# Mutating a nanobody against a RelE/ParE family toxin

The target was a Sphingomonas toxin of the RelE/ParE family, from a type II toxin-antitoxin system. The site combined a helical surface with neighbouring strands.

Target sequence: MAIVSWSIAASVELQAIIDFIDLSDSPAADRLGRRLAAAARSLDTFPNRGCEIAPGIRQLSVVYPYLIRYRVAGDRFEILSVRHGARDEDG

The binder was a 120-residue nanobody (VHH), starting from: QVQLQESGGGLVQAGGSLRLSCAASGSIISDNITGWYRQAPGKQRELLASILRFGVKVYADSVKDRFTISRDNAKNTVYLQINSLKPEDTAVYYCNSRNPRRSVPSSEYWGQGTQVTVSS

Predicted complex (target, then binder):
Amino acid sequence: MAIVSWSIAASVELQAIIDFIDLSDSPAADRLGRRLAAAARSLDTFPNRGCEIAPGIRQLSVVYPYLIRYRVAGDRFEILSVRHGARDEDG
Amino acid sequence: QVQLQESGGGLVQAGGSLRLSCAASGSIISDNITGWYRQAPGKQRELLASILRFGVKVYADSVKDRFTISRDNAKNTVYLQINSLKPEDTAVYYCNSRNPRRSVPSSEYWGQGTQVTVSS
């Protein structure tokens, strides 16, 4: 019943992360892409896995060191961003 | 050498639903980006939904609450479930498949389209 989708911006961020790793280690890039996508898909069964970081915005950190932020609206979950955690600390 | 065949279109009353299918022959669906588009008379073709690498799904804002894209790798087929149909959804619906690692036109495939007509 739950719908998990990605914003275009989040899908571009995922592709950029994967492309960077793919330059030196294609198997690792593939494994990471599958793990990040699977973590997002898990929200259809476990919608509250992430921690609330703002009203209606939650963050998954189960694929270290990446952070997945998503919006919750009823049974709909939209992935808003995927970022490396260390880069957020620098900001 | 890869061919895409859409099916499942037809005439339906407003508020109805259809499931469109895009069957591929000789293609590698799991590695390609596969999406659904539509084109109404006098309008430009518009993206509706796509399954990207790793099974990531994206939707156009105009349809994200009514349309659902899915893939069955065993049947080498991608589906578009289109619910709560409106007369404005009347169009030819096309599927597209492209290799995300190649940017040339020969790595992109289009089906011939299936007509969806929604009566009020």

Every structure and binding outcome described here came from computation rather than experiment. Residues are numbered sequentially along each chain, not by an antibody scheme.

The starting interface centred on the binder's CDR2. Its Phe54 rested against target Ile18, Asp30, Gly33 and Arg34, with a backbone hydrogen bond to Arg41, while binder residues 56 to 59 ran alongside target Ser5 and Trp6. Each candidate was made from the best design so far, called the baseline, and compared with it.

## L52N/F54Y/V56P/Y59M

The binder received L52N/F54Y/V56P/Y59M, and the predicted outcome was a large decline in binding. Tyr54 kept the packing of phenylalanine but lost the backbone bond to target Arg41. New contacts, from binder Pro56 to target Ala37 and binder Pro100 to target Gln15, did not compensate. Proline at 56 may have strained the CDR2 backbone, although no mutation was tested alone.

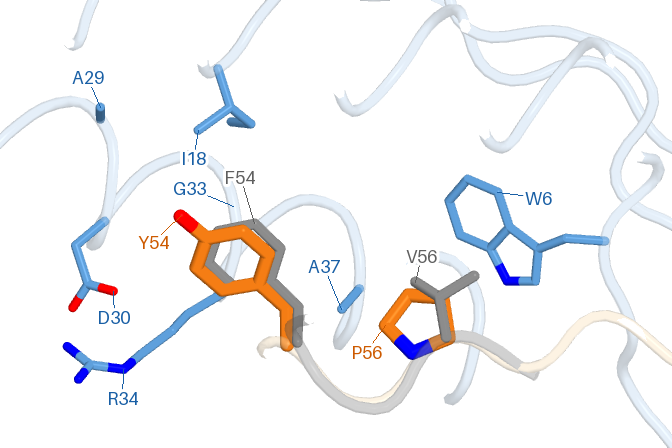
F54Y and V56P near target Trp6, Ile18 and Arg34, with old side chains gray, new ones orange and target residues blue. Dashes in these pictures mark polar contacts in a single prediction; the description keeps to bonds found in a majority of the models.

## L52W/F54D/Y59F

The L52W/F54D/Y59F candidate was expected to bind far more weakly than the baseline. It could not be placed reliably on the target. One plausible cause was the exchange of a well-packed ring at binder position 54 for a negative charge near target Asp30.

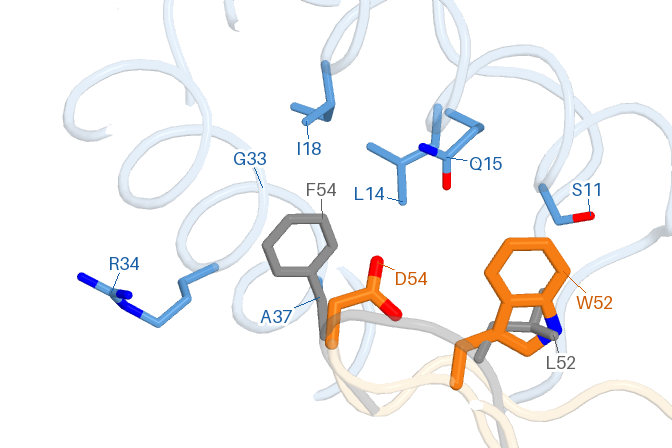
F54D and L52W, laid onto the earlier design's pose, near target Ser11, Ile18 and Arg34.

## L52I/F54W/V56I/S103V

Next came L52I/F54W/V56I/S103V, whose modelled binding was stronger than the baseline's. Binder Trp54 still lay against target Ile18, Gly33 and Arg34 and now hydrogen-bonded to Asp30. Tryptophan suits such a spot because its broad ring carries an NH donor that phenylalanine lacks.

The larger Ile56 reached target Ala37 as well as Trp6. Binder Leu47 and Val58 gained contacts with target Ile8 and Ser11, respectively, and binder Tyr59 paired its backbone with that of Trp6. Credit could not be divided among the four mutations, and all were carried forward.

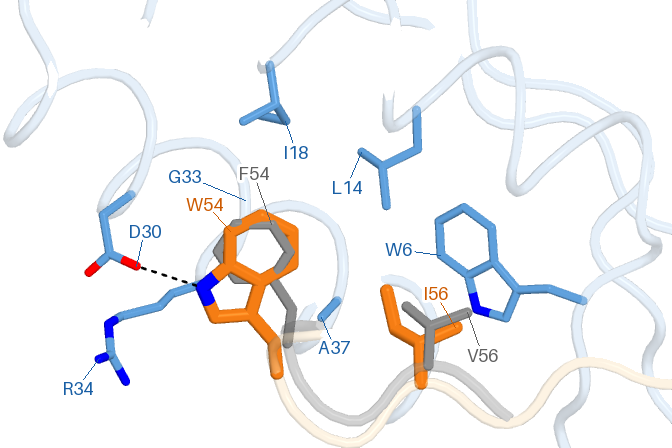
F54W and V56I beside target Trp6, Ile18, Asp30 and Ala37.

## I52P/K57Y/V58S/Y59D

In the computed complex, I52P/K57Y/V58S/Y59D was a strongly affinity-reducing change. No dependable binding arrangement emerged. Binder Val58 had nestled among target Trp6, Ile8 and Ser11, so serine may have weakened that packing, but the proline or the new charge could also have been responsible.

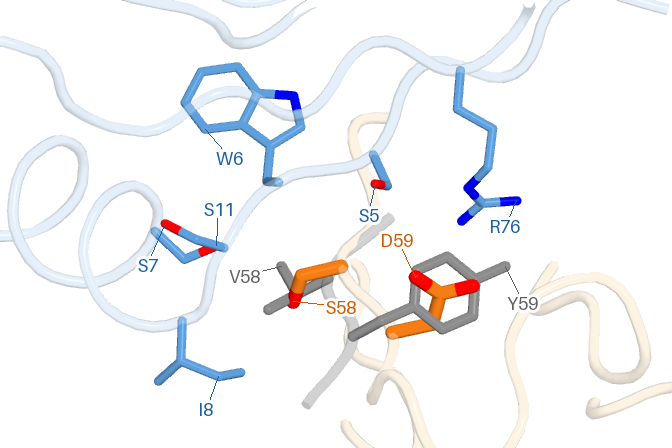
V58S and Y59D near target Ser5, Trp6, Ile8 and Arg76.

## I52V/R53F/Y59F

Relative to the baseline, I52V/R53F/Y59F sharply lowered predicted affinity. Binder Arg53 had formed a salt bridge with target Asp30, whereas the uncharged Phe53 leaned on Gln15. Position 59 also lost its backbone bond to target Trp6. Either loss could have contributed.

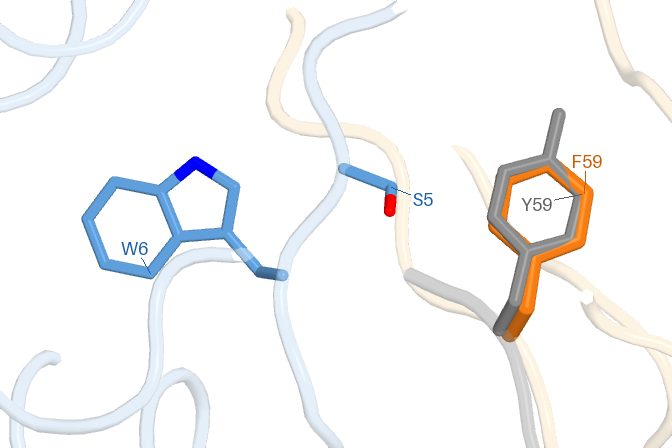
Y59F beside target Ser5 and Trp6.

## K57I

When K57I was set against the baseline, its predicted binding was superior. Both lysine and isoleucine made the same backbone-to-backbone hydrogen bond with target Trp6, so the contacts did not explain the gain. Beta-branched residues favor extended backbones, and isoleucine may have steadied this pairing. K57I joined the baseline.

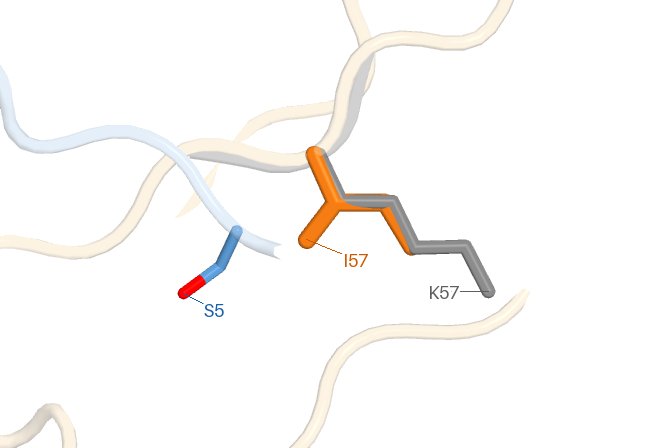
K57I near target Ser5.

## I33V/W54F/R102V

The mutations I33V/W54F/R102V were introduced, and the computed outcome was a decline in binding. Returning to Phe54 preserved the packing but removed the hydrogen bond to target Asp30. Binder positions 33 and 102 had no lasting target contact before or after, making that bond the most visible suspect.

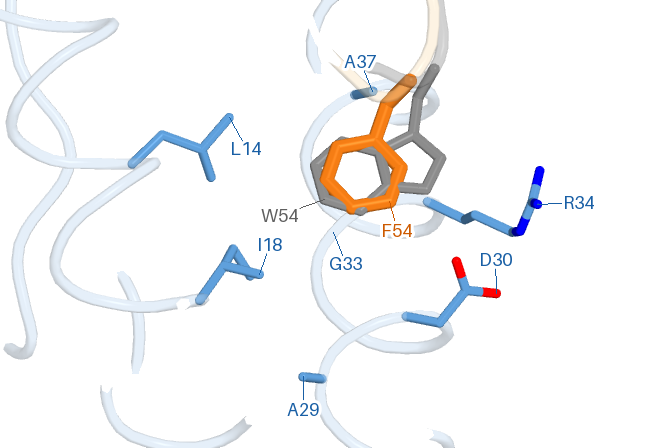
W54F among target Ile18, Asp30, Gly33 and Arg34.

## W54F/N99T/R102V

The W54F/N99T/R102V candidate was expected to bind about as tightly as the baseline. Position 54 lost its hydrogen bonds to target Asp30 and Arg41. This time, however, binder Val102 met target Asp19, and binder Arg53 gained a salt bridge to Asp22. Gains and losses may have cancelled, and the baseline was kept.

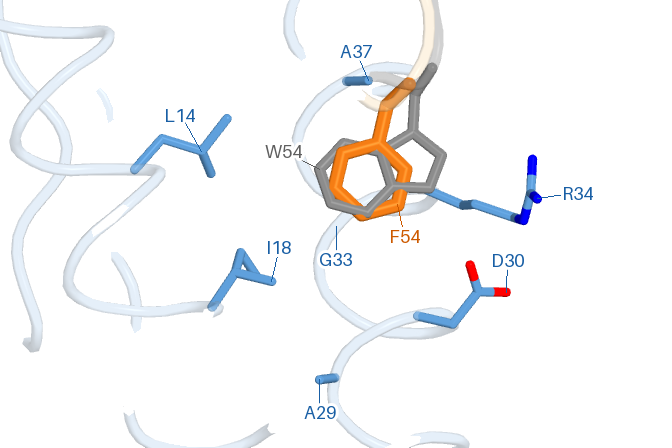
W54F with target Leu14, Ile18, Asp30 and Arg34.

## I29V

Binding was then modelled for I29V and was on par with the baseline. Neither residue at this CDR1 position steadily touched the target, which probably explains why trimming one carbon mattered little. The mutation was not retained.

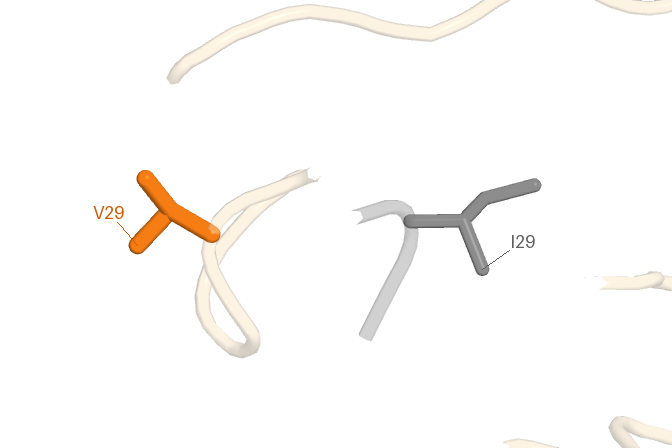
I29V, with the old binder laid onto the new pose and no target residue close enough to draw.

## I52R/W54L/I56M/I57M

The combination I52R/W54L/I56M/I57M was predicted to be strongly affinity-reducing. The binder's placement became uncertain, leaving no new contacts to inspect. Losing the broad ring at 54 and swapping two branched residues for flexible methionines may have loosened the fit of CDR2.

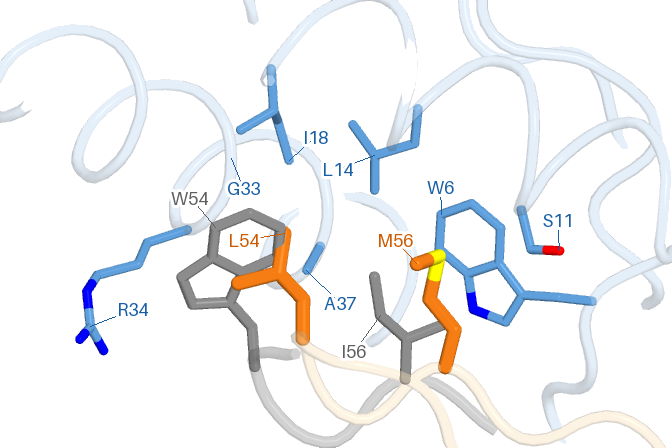
W54L and I56M near target Trp6, Ile18, Arg34 and Ala37.

## I56L/V58Y/Y59M

Compared with the baseline, I56L/V58Y/Y59M greatly lowered computed affinity. The modelling did not settle on a trustworthy complex. Tyrosine may have been too bulky for the space binder Val58 occupied beside target Trp6, Ile8 and Ser11, although all three mutations altered residues that contacted Trp6.

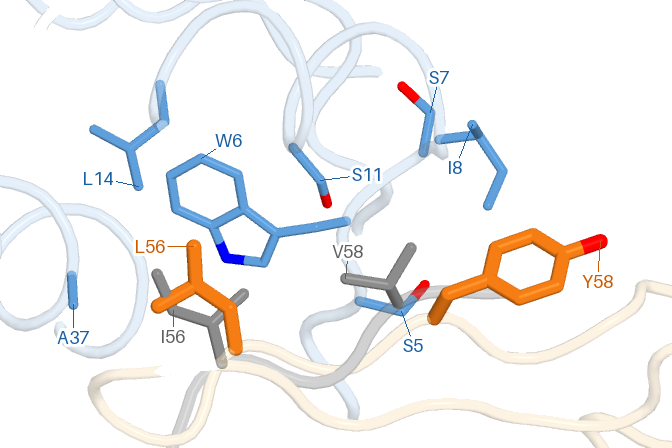
V58Y and I56L near target Trp6, Ile8, Ser11 and Ala37.

## I52L/I56S/V58A/Y59N

Set against the baseline, I52L/I56S/V58A/Y59N was essentially indistinguishable in predicted binding. The smaller Ser56 and Ala58 still touched target Trp6 but gave up their other contacts, while Asn59 preserved the backbone pairing.

Binder Arg53 lost its salt bridge to target Asp30. Meanwhile, in CDR3, Arg101 engaged target Asp22 and Ser26, and Arg102 met Asp19, perhaps offsetting the losses. The baseline stayed unchanged.

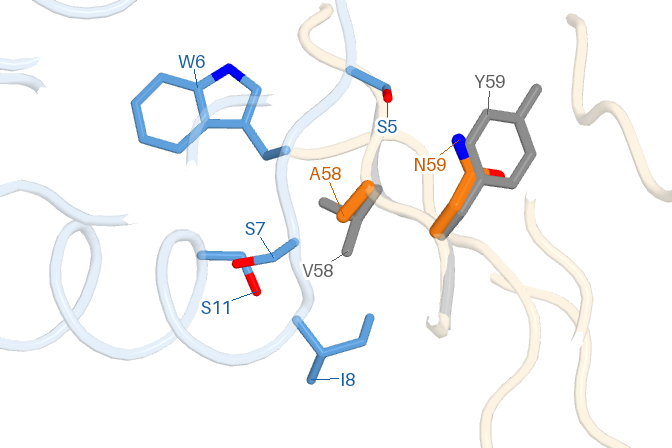
V58A and Y59N alongside target Ser5, Trp6 and Ile8.

## N99T/R102V/S106Y

The binder was given N99T/R102V/S106Y, and the predicted outcome was improved binding. Where Arg102 had made no stable contact, Val102 lay against target Asp19 and Leu23. Binder Arg101 gained a salt bridge to target Asp22 and a hydrogen bond to Ser26, and binder Val103 also reached Asp22.

Valine is a natural nonpolar partner for leucine and may have helped CDR3 settle onto the helical surface. Thr99 and Tyr106 made no steady target contacts but could have shaped the loop, so R102V could not take sole credit. All three mutations entered the baseline.

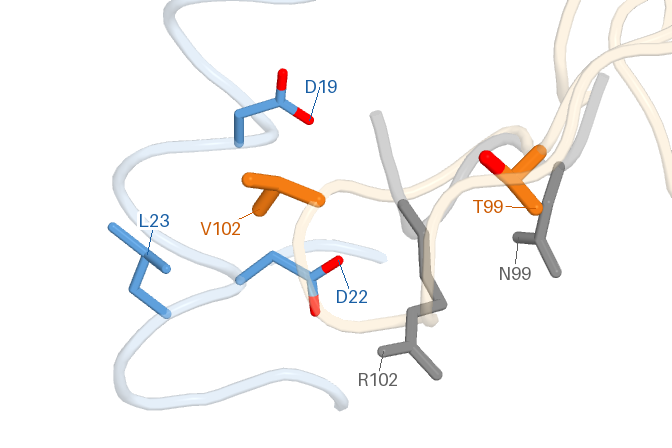
R102V and N99T with target Asp19, Asp22 and Leu23, the old binder laid onto the new pose.

## W54E

The W54E candidate was expected to bind much more weakly than the baseline. No reliable bound position was found. This single mutation showed how sensitive position 54 was: glutamate probably sacrificed the ring's packing while bringing a like charge close to target Asp30.

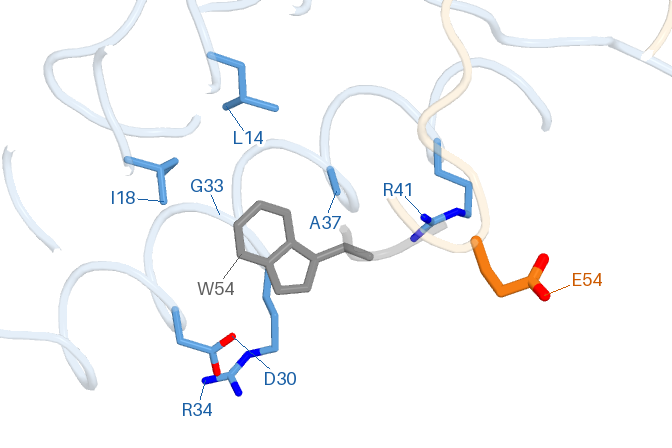
W54E, laid onto the earlier design's pose, near target Ile18, Asp30, Arg34 and Arg41.

## V103I

For V103I, computed binding was roughly level with the baseline. Both side chains touched target Asp22 and Leu23, so the extra carbon apparently added little. Valine was kept.

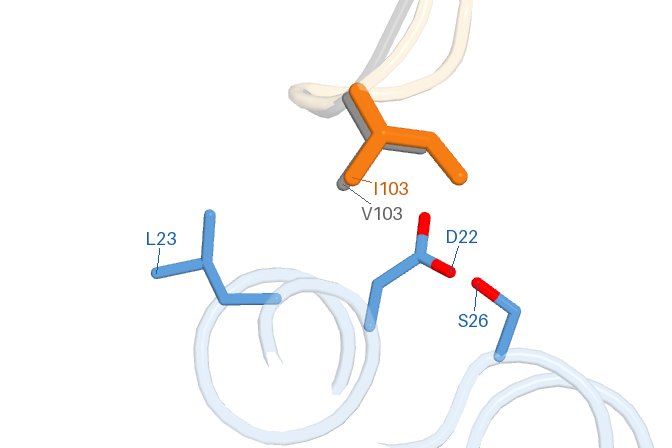
V103I beside target Asp22, Leu23 and Ser26.

## R53N

When R53N was compared with the baseline, its modelled binding was far inferior. The short, neutral asparagine lost the salt bridge to target Asp30 and only grazed Gln15. Binder Arg101 also lost its bond to target Ser26, and binder Val103 its contacts with Asp22 and Leu23. Since an earlier candidate had lost the same bridge without a net penalty, Arg53 may also have helped to position CDR3. The mutation was discarded.

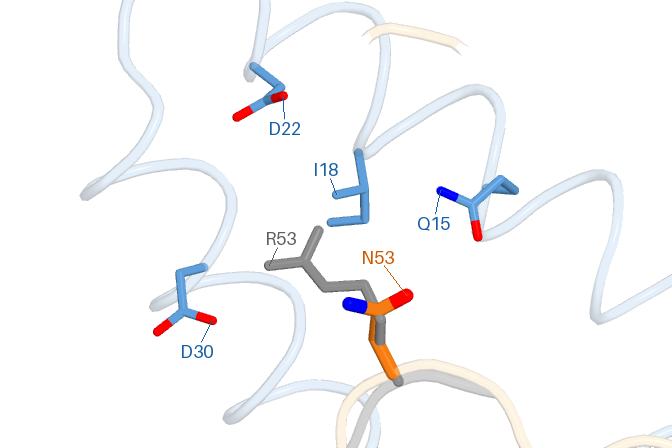
R53N among target Gln15, Ile18, Asp22 and Asp30.

## The final design

The best design carried L52I/F54W/V56I/K57I/N99T/R102V/S103V/S106Y. It was predicted to bind far better than the starting nanobody, and its interface was modelled with confidence.

Final sequence: QVQLQESGGGLVQAGGSLRLSCAASGSIISDNITGWYRQAPGKQRELLASIIRWGIIVYADSVKDRFTISRDNAKNTVYLQINSLKPEDTAVYYCNSRTPRVVVPYSEYWGQGTQVTVSS

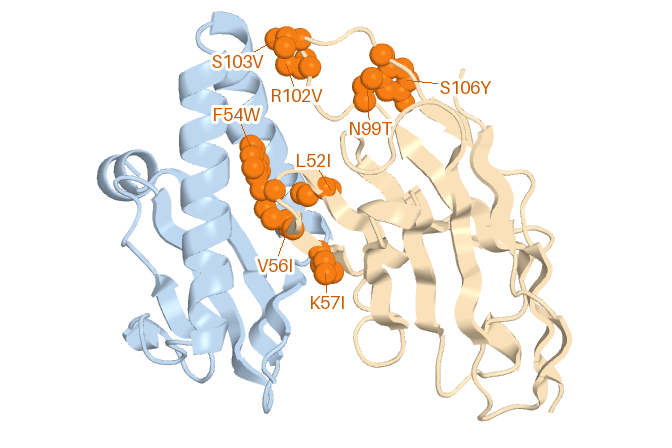
The final complex, with the target pale blue, the binder pale orange and side chains that differ from the start as orange spheres.

## What this target wants from a binder

Against the target's helices, the predictions favored arginine at binder position 53 and tryptophan at 54. Both engaged target Asp30, and the ring also covered Ile18, Gly33 and Arg34. In CDR3, they favored Arg101 facing target Asp22 and Ser26, followed by valine at 102 and valine or isoleucine at 103 against target Leu23.

Around target Trp6, they favored backbone pairing through binder positions 57 and 59, with isoleucine preferred to lysine at 57. Binder Ile56 and Val58 supplied packing, although smaller residues were tolerated in one combination. The unmutated framework helped too, with Leu47 against target Ile8 and salt bridges from Lys64 and Asp65 to target Glu78 and Arg76, respectively.

The predictions argued most clearly against an acidic residue at 54 and against removing Arg53. Prolines in CDR2 and a bulky ring at 58 also looked unfavorable, though these were only tried alongside other mutations.